Side-chain choices for a nanobody against an Acinetobacter DUF2789 protein

A glutamate on a helix near the target's C-terminus touches two loops of the starting nanobody, CDR1 and CDR2. The target is a DUF2789 family protein from Acinetobacter. None of these binders has been made or assayed, so all structures and binding outcomes are computed.

Target sequence: MQNVQITLETLFQTLGLASDEKDMDLFVDNHQLDASVKLENAPFWNDEQRQILANYKSTNEEWVIIIDLLDELLHGE

Starting nanobody: QLQLVESGGGLVQAGGSMRLSCAASRNIRHYEMGWHRQAPGKQRELVAKIIVDHTEYADSVKGRFTISRDNTKNTVYLQMNSLKVEDTAVYYCAALDHFGDETYWGQGTQVTVSS

Structure prediction before any mutation:
Amino acid sequence: MQNVQITLETLFQTLGLASDEKDMDLFVDNHQLDASVKLENAPFWNDEQRQILANYKSTNEEWVIIIDLLDELLHGE
Amino acid sequence: QLQLVESGGGLVQAGGSMRLSCAASRNIRHYEMGWHRQAPGKQRELVAKIIVDHTEYADSVKGRFTISRDNTKNTVYLQMNSLKVEDTAVYYCAALDHFGDETYWGQGTQVTVSS
Repeated sequence: MQNVQITLETLFQTLGLASDEKDMDLFVDNHQLDASVKLENAPFWNDEQRQILANYKSTNEEWVIIIDLLDELLHGE
Repeated sequence: QLQLVESGGGLVQAGGSMRLSCAASRNIRHYEMGWHRQAPGKQRELVAKIIVDHTEYADSVKGRFTISRDNTKNTVYLQMNSLKVEDTAVYYCAALDHFGDETYWGQGTQVTVSS
């Protein structure tokens, strides 16, 4: 239970995404969302990824913070 | 380079209030922003932090201090109420970039609480 730190990197790893700094930066740059599209509704998640995000958001407030950070990054200027 | 400039410090009597400001040289929307303090002879300690709309406070300041930010002004605030002599310290603004794991620091502003 204590083996996974709750960070942006570990969120990417859990979602099956490449997770080094360059990969995360590229993901964010390539997946910007319109203001009207919430993170959970983004079209690029597969069903498993969507489930992971929903589960984390409902069960752990530390994950909520990291997921909200990702949402903020995907709605950048 | 992100530059941070604190202001608002000074001398205040115990029980009083003071508001610190931290002006950033660019957009701070994506940074974890925080206030730290260092009293003489002590290690620097986290006082408050804010990431997106989530806040966290040191136990010693809960209920007395409030961190907030105004992204349109690239500014972070620390409202300090019910000040105690033990709040005397240099207060530093900090910004953490979660991609690069870099922390940027301001020069600090002195807060002195007299009894």

At the start, binder R29 forms a salt bridge with that glutamate, E72, while binder H30, I51, V52, H54, H98 and F99 also touch the target. Each candidate carries mutations made in the parent, the best nanobody so far.

Q: What does V52H, in CDR2, do?

A: Computed binding goes down sharply. The valine rests against target L69 and E72, and the candidate has no reliable pose. A larger, more polar ring may fit that space poorly.

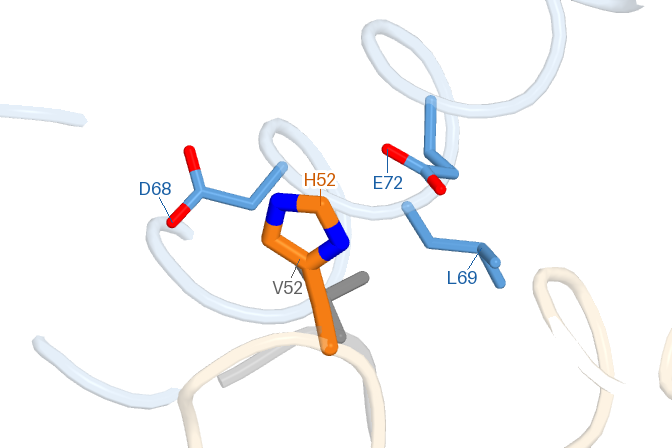
V52H laid onto the parent's pose, with the old side chain gray, the new one orange, and target D68, L69 and E72 blue. Throughout, dashed lines are the polar contacts of just the one model drawn; the description keeps to bonds found in a majority of the models.

Q: How does H30I, in CDR1, compare with the parent?

A: Predicted binding is about the same, and the parent stays. Histidine touches target E72 and L73, whereas isoleucine keeps only L73, suggesting that the histidine's contact with E72 adds little.

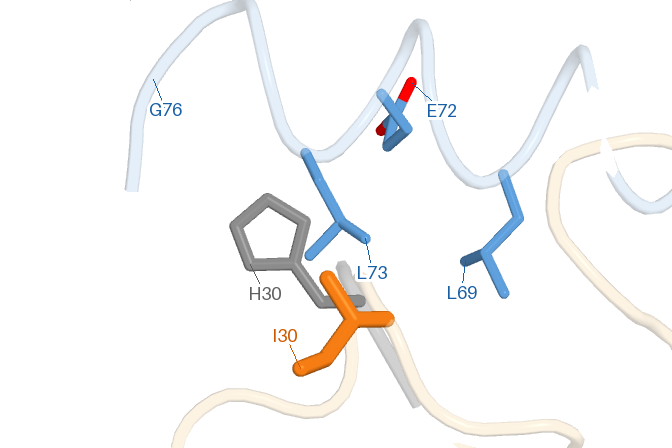
H30I with target L69, E72, L73 and G76.

Q: What follows from V52N?

A: This candidate is expected to be a weaker binder. Its placement is uncertain, but asparagine is close to valine in size, so polarity may be the difficulty beside target L69.

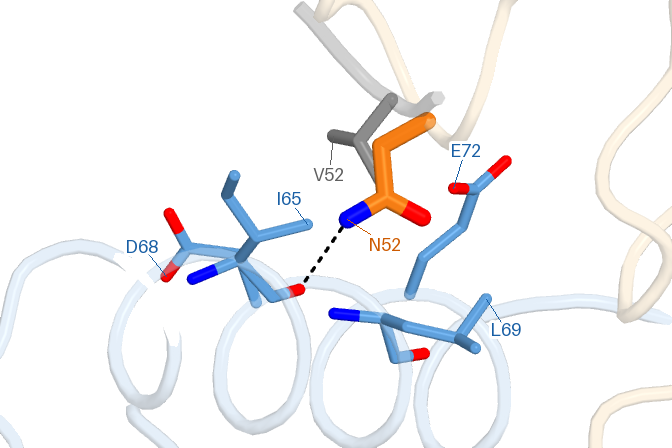
V52N with target I65, D68, L69 and E72.

Q: How does H54E, in CDR2, fare?

A: It is predicted to bind much more weakly. The histidine lies against target I65 and hydrogen-bonds to D68. No dependable pose emerges for glutamate, whose negative charge would plausibly repel that aspartate.

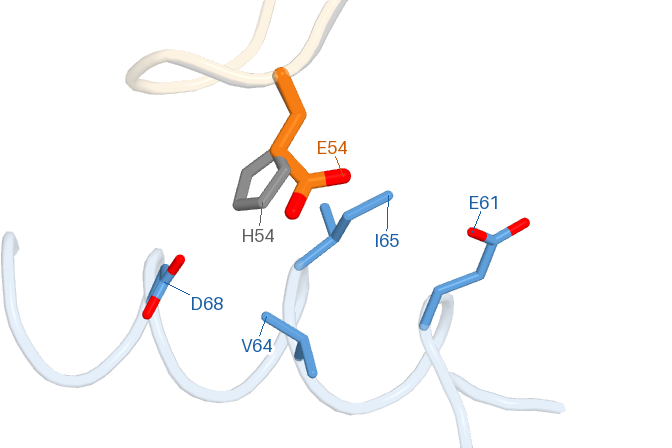
H54E laid onto the parent's pose, with target E61, V64, I65 and D68.

Q: What happens when H54F is paired with F99H, in CDR3?

A: Computed binding goes down. Phenylalanine cannot supply the hydrogen bond to target D68, and histidine is a more polar partner for target L8, M24 and L73, which binder F99 covers. The pose is unresolved, and the loss cannot be assigned to either mutation.

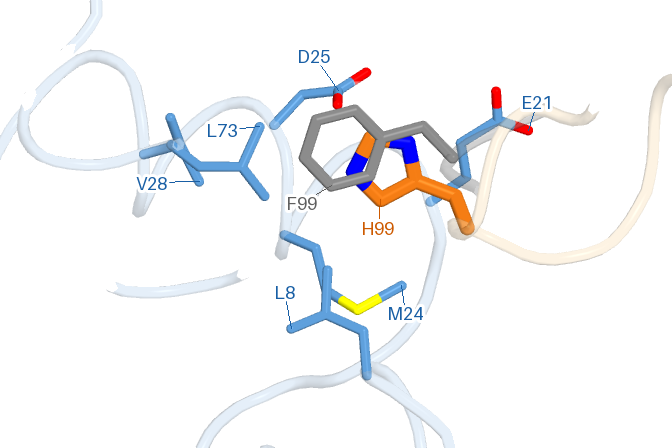
F99H with target L8, E21, M24, D25, V28 and L73.

Q: What is the effect of H54L?

A: A much weaker binder is expected. Leucine might suit target I65 but cannot hydrogen-bond to D68. Every replacement tried here removes histidine's hydrogen-bond donor, a likely common cause, though none gives a trustworthy pose.

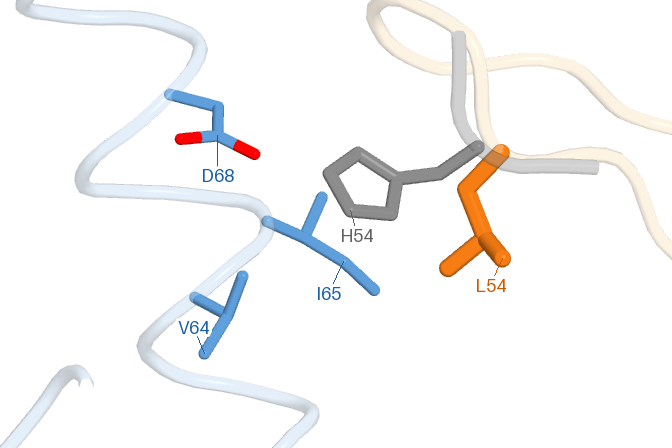
H54L with target V64, I65 and D68.

Q: What does H30R do?

A: The candidate is predicted to bind much more tightly and becomes the parent. Arginine gives up target E72, keeps L73, and forms salt bridges with E21 and D25. Its long, positive side chain apparently exploits an acidic patch that neither histidine nor isoleucine engages. Binder R29 also gains a hydrogen bond to the backbone of target E72.

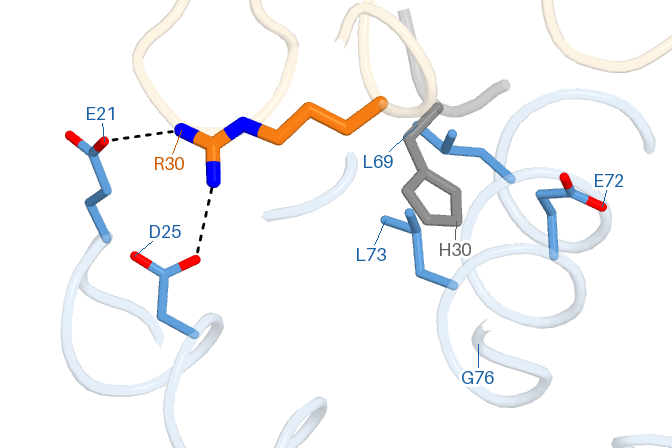
H30R with target E21, D25, L69, E72, L73 and G76.

Q: How do D53K, in CDR2, and H98M, in CDR3, fare together?

A: Computed binding goes up, and both are carried forward. The aspartate has no lasting target contact, while lysine grazes target D68. Methionine, like the histidine before it, lies on target L69. Elsewhere, binder V52 gains contact with target D68, binder N71 hydrogen-bonds to target E72, and binder R30 leaves target L73. A better charge match or a more hydrophobic partner for L69 could explain the gain, but neither mutation is tried alone.

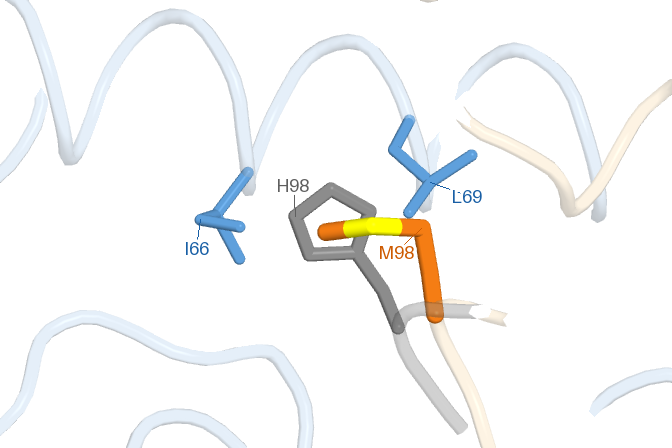
H98M with target I66 and L69.

Q: What comes of F99R?

A: It is predicted to bind far more weakly. In this parent, phenylalanine spans target L8, E21, M24, D25 and L73. Arginine keeps M24 and makes salt bridges with E21 and D25, but loses both leucines. The new charge pairs seem a poor exchange for covering that hydrophobic surface.

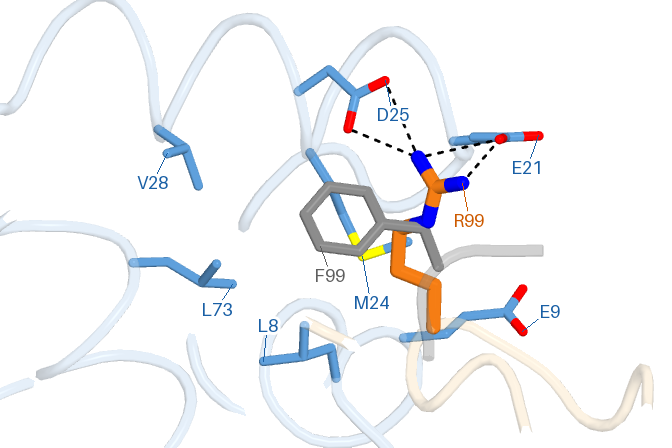
F99R with target L8, E9, E21, M24, D25, V28 and L73.

Q: What about I51V, in CDR2, with G100H, in CDR3?

A: Computed binding goes down steeply. Valine retains isoleucine's contact with target I65. Histidine reaches target E21 where glycine has no regular partner, and binder F99 loses target D25. Thinner packing at position 51 or a disturbed CDR3 loop could be responsible, and the pair does not separate them.

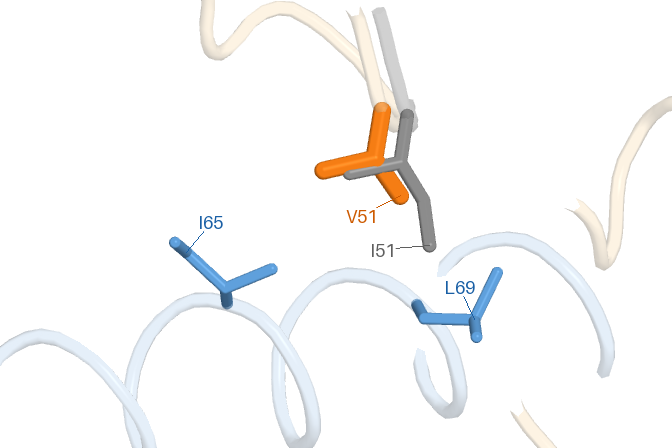
I51V with target I65 and L69.

Q: How does I51M compare?

A: This candidate is expected to be a far weaker binder. Both side chains touch target I65, so the contacts do not explain the drop. Isoleucine's branched shape may fit better than flexible methionine.

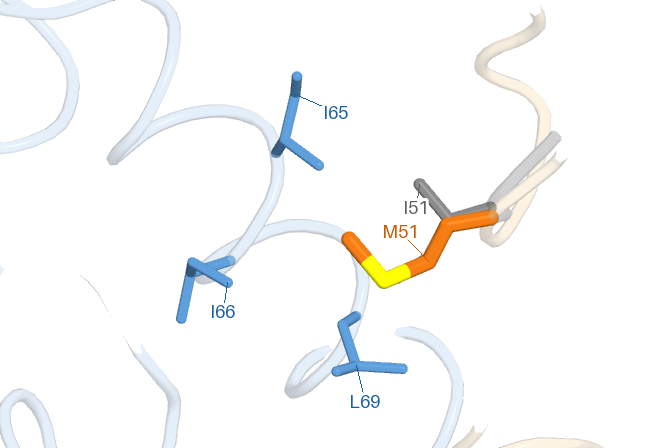
I51M with target I65, I66 and L69.

Q: What happens with R30H and G100H together?

A: The pair is predicted to bind much more weakly. It removes the arginine that forms a salt bridge with target E21 and puts a ring in place of glycine. Without a credible pose, the new contacts are unknown.

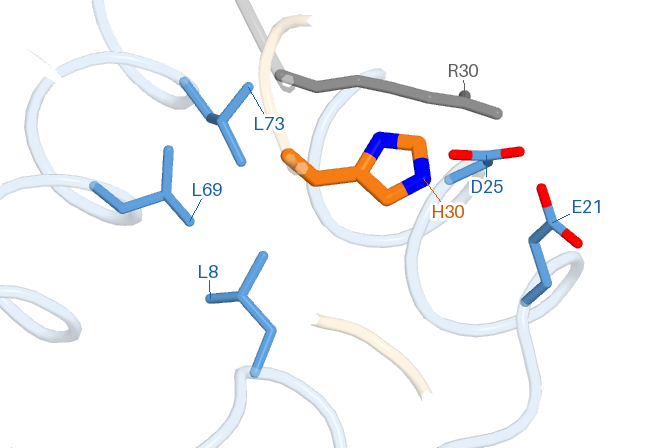
R30H with target L8, E21, D25, L69 and L73.

Q: And R30H alone?

A: Computed binding goes down sharply, so this mutation suffices for a large loss without G100H. Histidine touches target L73, but the salt bridge to E21 is gone, which supports a need for reach and positive charge here.

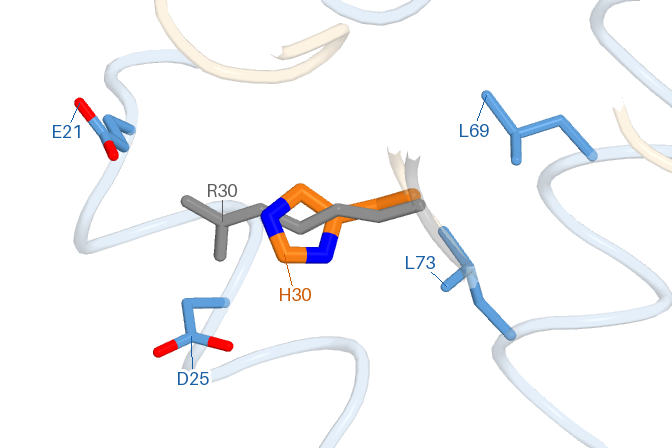
R30H with target E21, D25, L69 and L73.

Q: What does D101M, in CDR3, do?

A: A stronger binder is expected, and it becomes the parent. Aspartate makes no consistent contact, whereas methionine settles against target T7, and binder R30 regains target L73. Both the added packing and the removal of a negative charge near an acidic target may help.

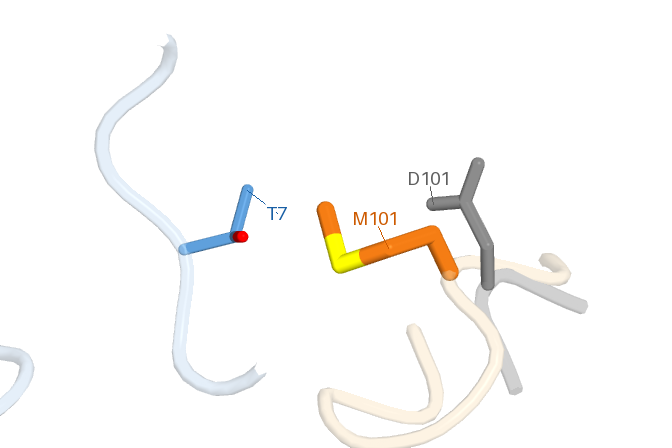
D101M with target T7.

Q: How does I51M fare in this parent?

A: It is predicted to bind far more weakly. Methionine trades isoleucine's contact with target I65 for L69. Binder R29 loses its salt bridge to target E72, and binder R30 loses target L73. Large losses in two parents suggest that shape matters here beyond hydrophobicity.

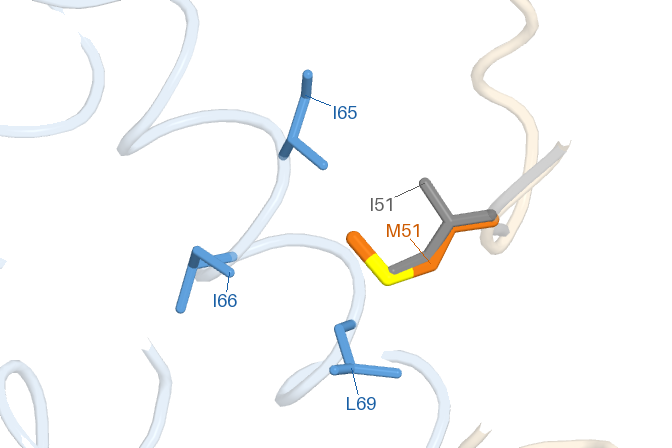
I51M with target I65, I66 and L69.

Q: What is the effect of R29T, in CDR1?

A: Computed binding is essentially unchanged, and the parent is kept. Arginine has a salt bridge to target E72, hydrogen bonds to the backbones of E72 and H75, and contacts with G76 and E77. Threonine simply rests on target E72 and L73, while binder R30 loses L73. The contacts do not explain the tie, though exposed polar bonds often gain little over bonds to water.

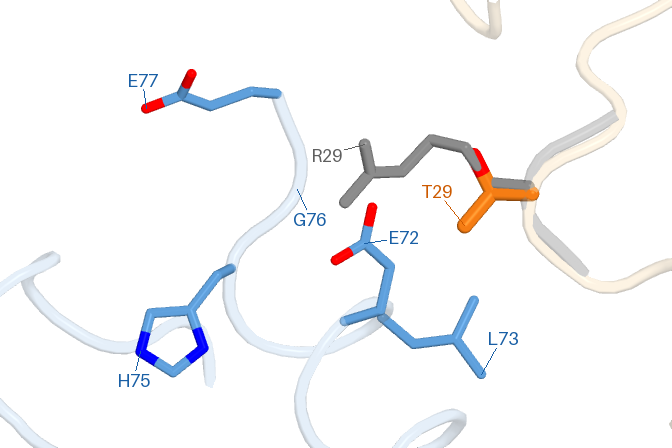
R29T with target E72, L73, H75, G76 and E77.

The best design overall carries H30R, D53K, H98M and D101M, and is predicted to bind much more tightly than the start, with a confidently modelled interface.

Final nanobody: QLQLVESGGGLVQAGGSMRLSCAASRNIRRYEMGWHRQAPGKQRELVAKIIVKHTEYADSVKGRFTISRDNTKNTVYLQMNSLKVEDTAVYYCAALDMFGMETYWGQGTQVTVSS

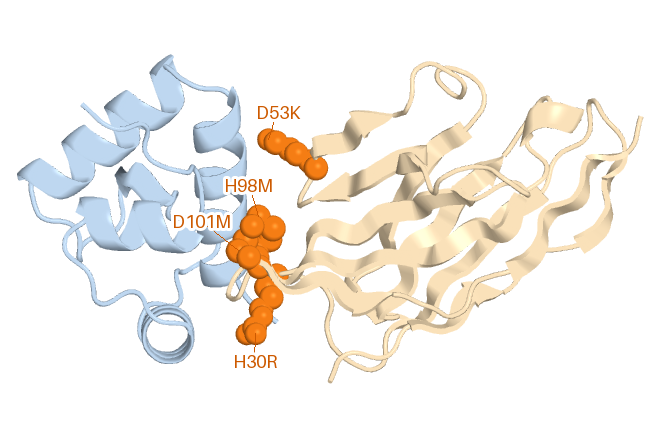
The final complex, with the target pale blue, the binder pale orange, and side chains that differ from the start as orange spheres.

Against this target, the predictions favor a binder that complements the acidic residues while covering the hydrophobic ones between them. In CDR1, that means arginine at position 30, within reach of target E21 and D25, while position 29 accepts arginine or threonine. In CDR2, they favor isoleucine at 51 against target I65, compact valine at 52 against L69, and histidine at 54 to hydrogen-bond with D68. In CDR3, they favor phenylalanine at 99 across target L8, M24 and L73, and methionine at 101 beside T7. Binder K53 and M98 are supported only as a pair.

The predictions argue against polar side chains at binder position 52, glutamate or leucine at 54, and methionine at 51. They also argue against giving up the aromatic ring at 99 for arginine, even though it brings salt bridges.